# A nanobody against a Leptospira nucleotidyltransferase domain protein

The target is a nucleotidyltransferase domain protein from Leptospira, possibly shown here as a single domain. Its site is a mostly helical surface where hydrophobic side chains lie among aspartates.

Target sequence: MFPLSKNQILTQLKDDKAILSHFGVAQIGLFGSFVRDESNENSDIDILVEFLPEQKTFRNYMDLKIYLEDSFHRKIDLVIKDSLKVRIKDQILSEAVYAA

Starting nanobody (VHH): EVQLQASGGGLVQAGGSLRLSCAASRSLLGLLGAGWYRQAPGKQRELVASITKHGLIIYPDSVKGRFAISRDNAENTVYLQMNSLKPEDTAVYYCNTRDFSLQNFWGQGTQVTVSS

In silico complex, binder last:
């Protein structure tokens, strides 16, 4: 068993900046159980993403999701910031930690 | 810990080809994928090719159609086939990999020089 931490996830996202740019990523961050220090070995990784305006496509979303799942060897819940419902948006944005 | 040994660089005329090799000190099956990067003098290191653990391949537009990344799990080696080389491909090329602890490992660079 290998414990995966908030800081390891954020560091990898930062190190992958060039690859993420290939998918049209403008900003990317972590939220959910890993940020709240409530994660375990079975937790999905909750990722918040903003795409560049003309890069928000189904292909970029799906390829990014596949890339992240391969990179972390874990299920990824990939959420586009603009798709968040008003009711939960403030909650998610308040806890999100962005990789620079 | 992973040690990477990059090789295959050299001097080549424009339009030529080179194949870079990156031998890993342990099984590629225990790693999260591999990539090739390059850095020319005075420029930032840039992605050239990436292959994930399950085979998703990524190329930037500058090399798409000319370069091909591949791997041989039996030989624990990642390759970069570079075709139709141009003077602007001149750089030091580095390979990299990541383990399941998300630690990155880099090979030493191999110089590629493309003359007109």

All structures and binding effects here, however plausible, are computed rather than measured. Numbering runs sequentially along each chain, without an antibody scheme.

At the start, the binder's CDR2 residues T52, H54, L56 and I58 cover target H22, F23, Y67 and D70, while framework L47 meets target I19. In CDR3, R98 forms a salt bridge with target D16, and L102 rests against target L4, Q8 and F72. Each step mutates the parent, the best binder so far.

## Step 1: L32A and F100L

Per the model, L32A with F100L probably does not alter affinity for the target. In CDR1, residue 32 only grazes target D70 and S71 either way. In CDR3, residue 100 trades target H73 for M1, while binder L56 gains target D63. Neither original side chain seems essential here, and the parent stays.

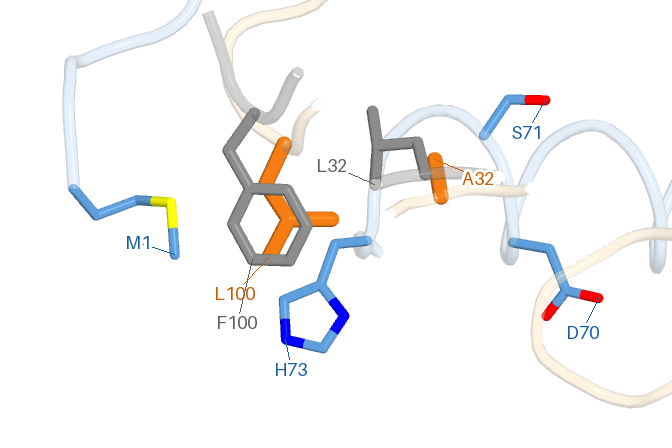
L32A and F100L, with old side chains in gray, new ones in orange, and target M1, D70, S71 and H73 in blue. Throughout, dashed lines are the polar contacts of just the one model drawn; the text follows the consensus of the predictions, so the two can differ.

## Step 2: G33I and H54K

My guess from the predictions is that G33I with H54K strengthens binding. Where glycine makes no lasting contact, I33 in CDR1 reaches target Y67 and S71, plausibly filling a gap. K54 in CDR2 stays against target D70 but loses the histidine's hydrogen bond. Binder L32 gains target H73, while S101 and L102 release target Q8. Both mutations are carried forward, their separate contributions unknown.

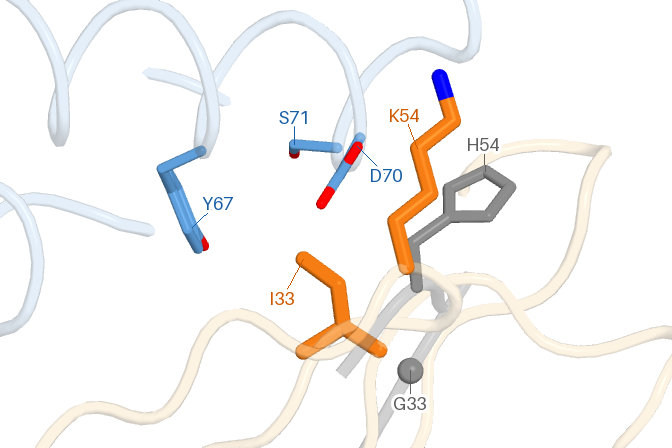
G33I and H54K with target Y67, D70 and S71.

## Step 3: L31I and I33R

With L31I and I33R included, the binder is expected to track the parent closely. Residue 31 still has no stable partner. R33 keeps target Y67, gives up S71, and adds I19 and a salt bridge to D16. Binder S101 and N104 gain hydrogen bonds, but L56 loses target I66. The changes may offset one another, and neither mutation is kept.

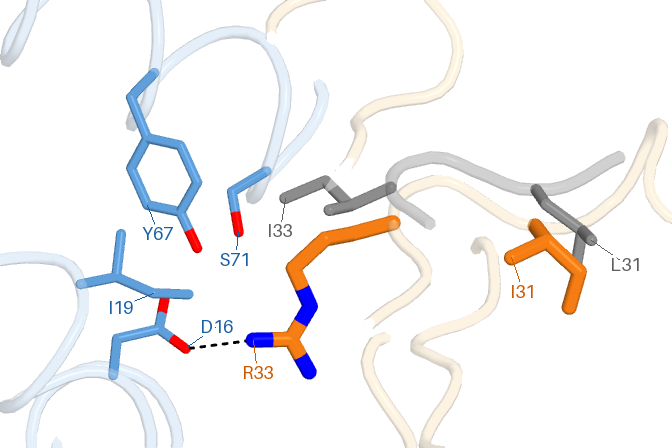
L31I and I33R with target D16, I19, Y67 and S71.

## Step 4: L32R and I33E

It would seem that L32R with I33E leaves predicted affinity far lower. In the parent, these CDR1 residues cover target H73, Y67 and S71; the variant cannot be placed reliably. Since arginine at 33 can reach target D16, glutamate there may be repelled, though L32R could also contribute.

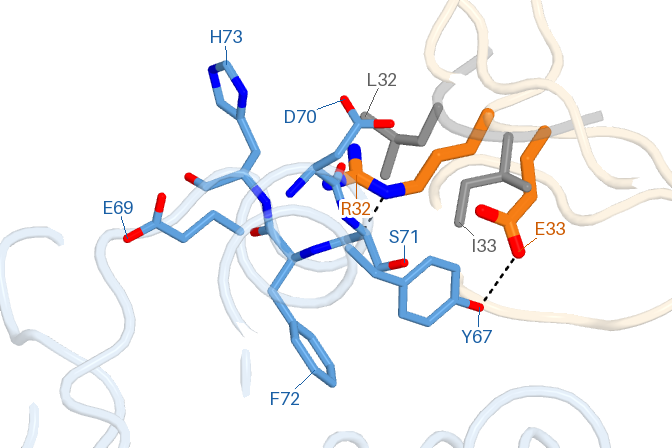
L32R and I33E with target Y67 and E69 through H73.

## Step 5: L32N, I58V and R98T

Per the model, L32N, I58V and R98T together probably lower affinity sharply. The new binding geometry is uncertain, so any explanation rests on the parent. Threonine cannot reproduce R98's salt bridge to target D16, valine offers less surface to target H22, F23 and Y67, and asparagine puts a polar group where L32 meets target H73.

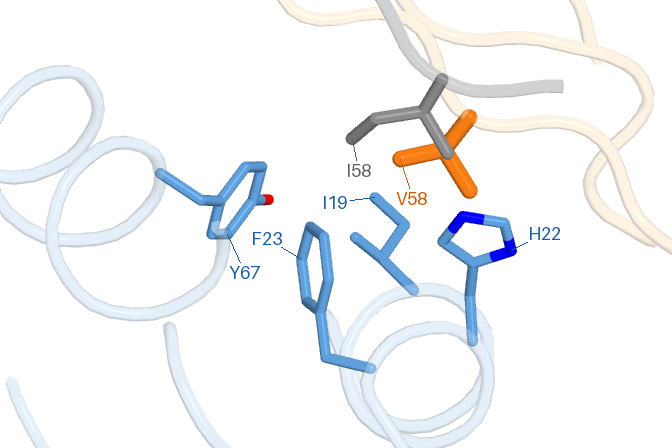
I58V with target I19, H22, F23 and Y67.

## Step 6: L56N and Y59P

My guess, given the model, is that L56N with Y59P weakens binding. No dependable complex emerges. Asparagine may be a poor substitute for leucine against target I66 and Y67. Binder Y59 only brushes target H22, but proline could distort the CDR2 backbone.

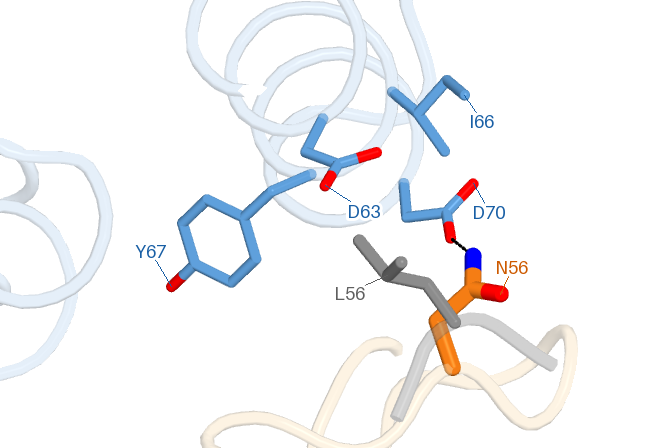
L56N with target D63, I66, Y67 and D70.

## Step 7: L31F, L56F and I58S

As long as it carries L31F, L56F and I58S, the binder is predicted to underperform the parent. Its contacts are unresolved. Serine likely forfeits I58's hydrophobic fit against target H22, F23 and Y67, and phenylalanine at 56 may crowd target I66. The parent's L31 has no persistent contact to lose.

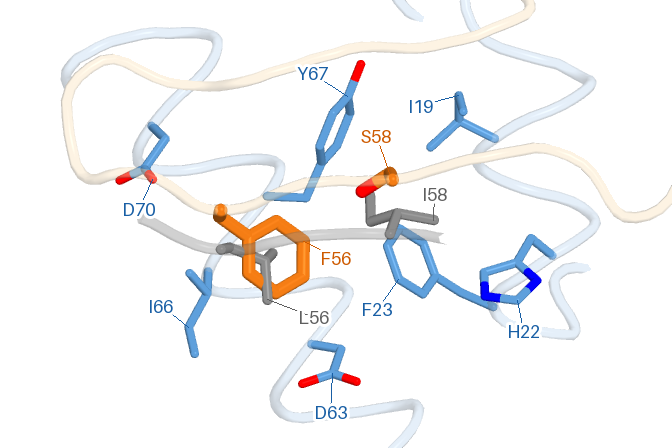
L56F and I58S with target residues including H22, F23, I66 and Y67.

## Step 8: R98S and L102S

It would seem that R98S with L102S leaves computed affinity much lower. The variant has no trustworthy placement. Two small serines would remove both CDR3's charge pairing with target D16 and its hydrophobic cover over target L4 and F72. The step 2 design remains the parent.

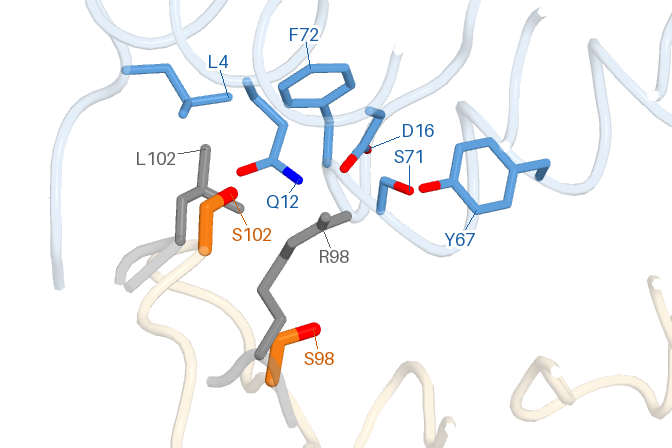
R98S and L102S with target L4, Q12, D16, Y67, S71 and F72.

## Step 9: G30S and L31F

Per the model, G30S with L31F probably boosts affinity. Neither CDR1 position holds a target contact before or after, although binder S101 regains its backbone hydrogen bond to target Q8. Direct contacts do not explain the gain; a change in loop shape might. Both mutations join the parent, which also makes L31F a less likely cause of step 7's loss.

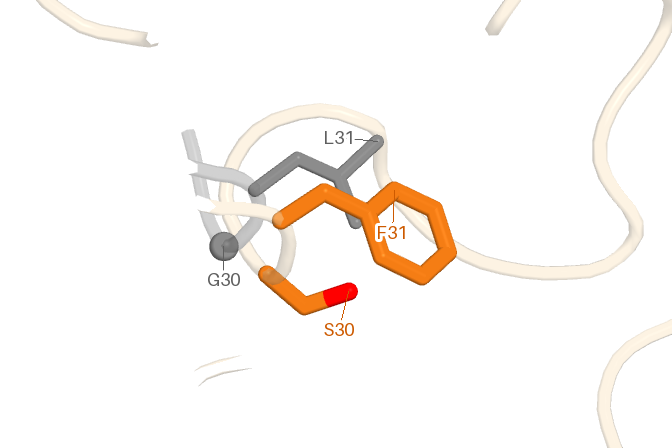
G30S and L31F, with no target residue near enough to draw.

## Step 10: S50M, T52I and L56V

My reading of the prediction is that S50M, T52I and L56V together greatly weaken binding. With these CDR2 changes, the binder's position is unclear. Isoleucine lacks the hydroxyl that likely bonds T52 to target D70, valine may fall short of target I66 and Y67, and methionine adds bulk near target I19.

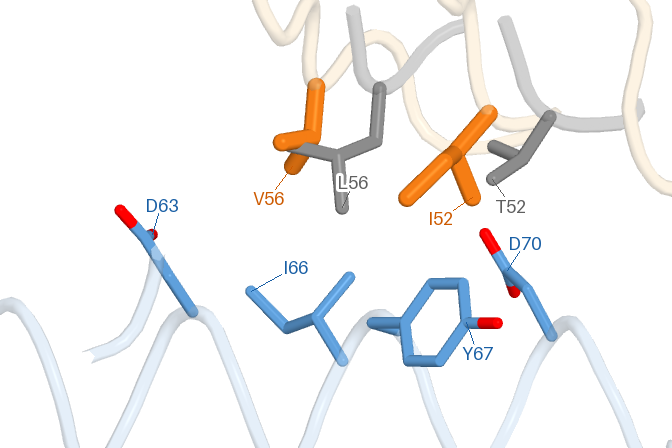
T52I and L56V with target D63, I66, Y67 and D70.

## Step 11: K53L and S101R

With K53L and S101R in place, the binder is expected to stay level with the parent. Residue 53 in CDR2 engages nothing consistently in either form. Residue 101 in CDR3 bonds to target Q8 through its backbone, which arginine preserves. Neither mutation is adopted here.

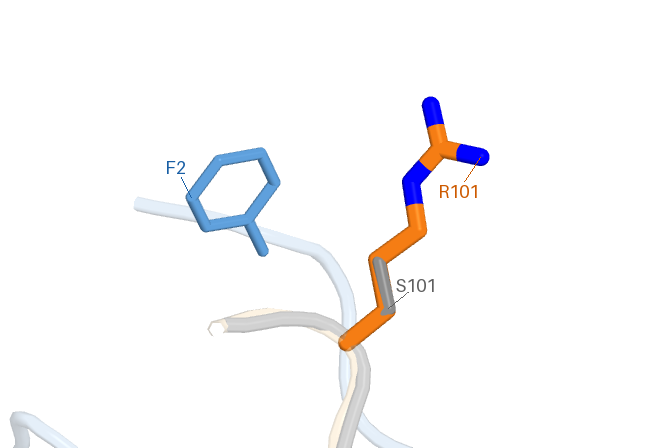
S101R with target F2.

## Step 12: L56E, I58V and Q103E

It appears that L56E, I58V and Q103E leave modelled affinity far lower. No reliable structure results. Glutamate at 56 would put a charge against target I66 and Y67, near acidic D63 and D70, while valine trims the adjacent hydrophobic contact. The parent's Q103, in CDR3, has no regular partner.

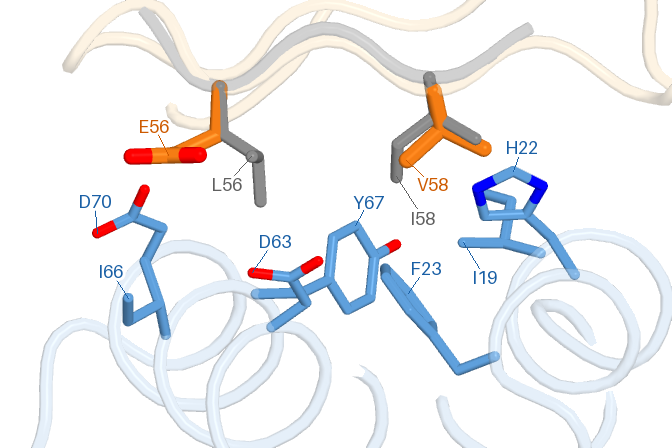
L56E and I58V with target residues including F23, D63, I66, Y67 and D70.

## Step 13: L32A, S50E and N104I

Per the model, L32A, S50E and N104I probably reduce affinity severely. The arrangement is uncertain, but isoleucine likely loses N104's hydrogen bond from CDR3 to target Q12, and glutamate may bury a charge beside target I19. L32A is tolerated in step 1, although in this parent L32 lies more firmly against target H73.

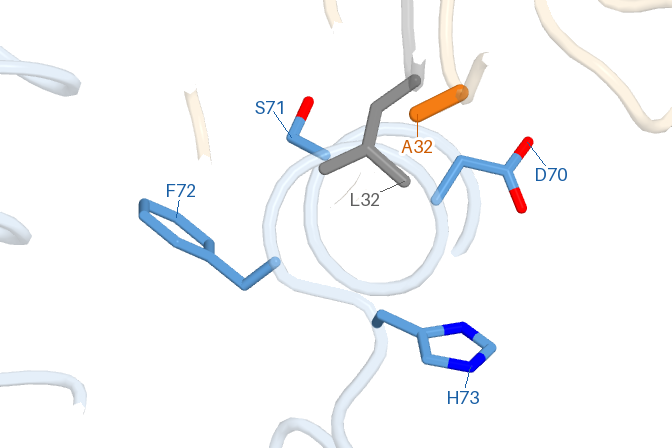
L32A with target D70, S71, F72 and H73.

## Step 14: S50V and S101R

My guess from the model is that S50V with S101R strengthens binding. V50 settles against target I19, which serine only skims, and R101 adds target F2 while keeping its backbone bond to Q8. Binder Y59 loses a backbone hydrogen bond to target H22. Step 11 hints that the hydrophobic valine matters more, without isolating it. Both mutations are kept.

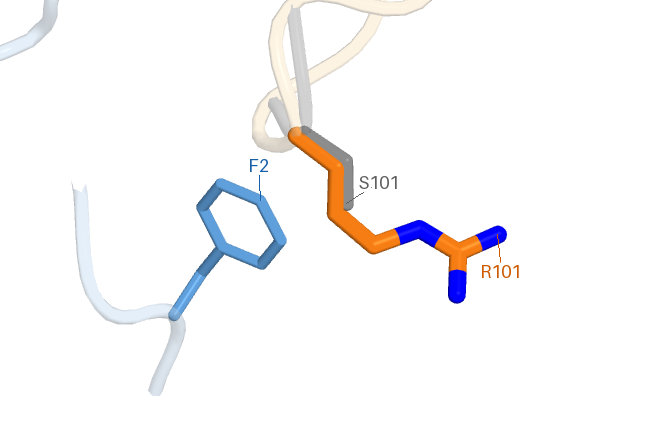
S101R beside target F2.

## Step 15: T52N and L56N

As long as T52N and L56N are included, the binder is predicted to fall far behind the parent. It cannot be positioned with confidence. Asparagine can form hydrogen bonds, but may not match threonine's fit against target Y67 and D70. At 56, it again removes nonpolar surface facing target I66 and Y67.

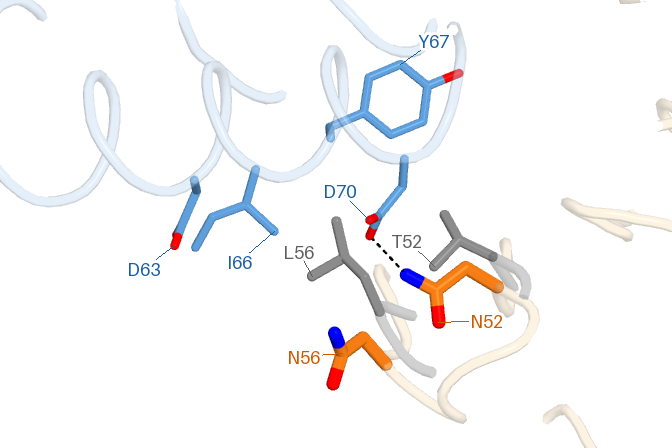
T52N and L56N with target D63, I66, Y67 and D70.

## Step 16: K53L, Y59V and Q103R

It would seem that K53L, Y59V and Q103R leave predicted affinity higher. The contacts do not show why: binder residues 53 and 103 still lack lasting partners, and 59 remains at the fringe of target H22. All three mutations enter the parent.

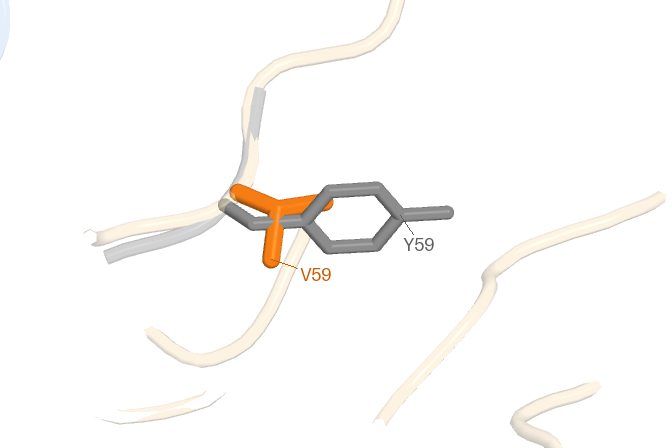
Y59V, with no target residue near enough to draw.

## Step 17: L56I, R98Y and R101V

Per the model, L56I, R98Y and R101V probably lower affinity greatly. The new contacts cannot be trusted. Tyrosine removes the charge that pairs with target D16, valine may not reach target F2, and isoleucine's branching could fit poorly against target I66 and Y67.

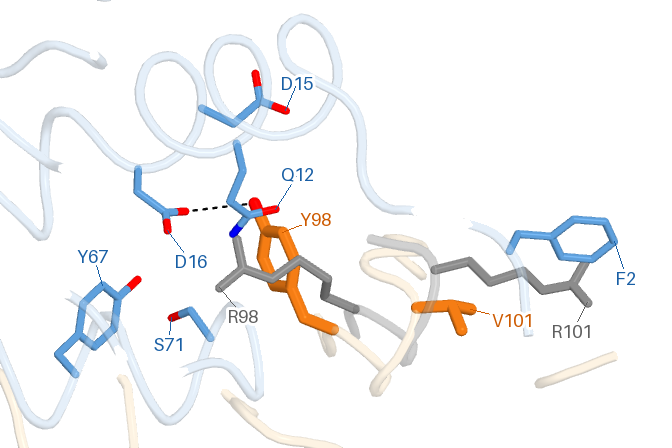
R98Y and R101V with target F2, Q12, D15, D16, Y67 and S71.

## Step 18: T52V and R98E

My guess from the prediction is that T52V with R98E weakens binding drastically. No convincing complex forms in the model. Valine keeps threonine's shape but has no hydroxyl for target D70, and glutamate would turn the attraction to target D16 into repulsion. The parent stays.

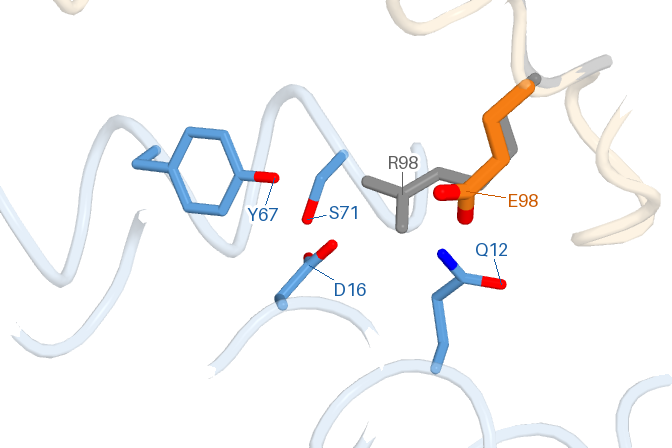
R98E, laid onto the earlier design's pose, with target Q12, D16, Y67 and S71.

## The final design and what the predictions favor

The best design comes from step 16 and carries G30S, L31F, G33I, S50V, K53L, H54K, Y59V, S101R and Q103R. It is predicted to bind far better than the start, with moderate confidence in its interface.

Final sequence: EVQLQASGGGLVQAGGSLRLSCAASRSLLSFLIAGWYRQAPGKQRELVAVITLKGLIIVPDSVKGRFAISRDNAENTVYLQMNSLKPEDTAVYYCNTRDFRLRNFWGQGTQVTVSS

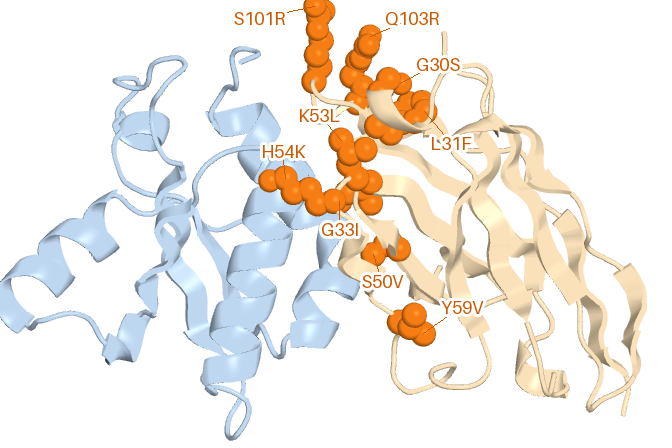
The final complex, with the target pale blue, the binder pale orange and side chains that differ from the start as orange spheres.

The predictions favor hydrophobic cover over the target's helices: binder L47 and V50 on target I19, L56 on I66 and Y67, and I58 on H22, F23 and Y67. Binder position 33 suits a side chain that reaches target Y67, with isoleucine and arginine variants faring similarly. Binder L32, F100, R101 and L102 extend the cover toward target F2, L4, F72 and H73, though 100 and 101 tolerate some change.

They also favor keeping two polar anchors: the small hydroxyl side chain of binder T52 at target D70, and the positive charge of binder R98 at target D16. Every variant altering 52, 56, 58 or 98 fares worse, although always with other mutations present. Avoid shrinking the hydrophobic contacts at 56, 58 and 102 or making them polar, and be wary of glutamate near this aspartate-bearing site. Peripheral binder positions 30, 31, 53, 59 and 103 offer room for predicted gains that direct contacts do not explain.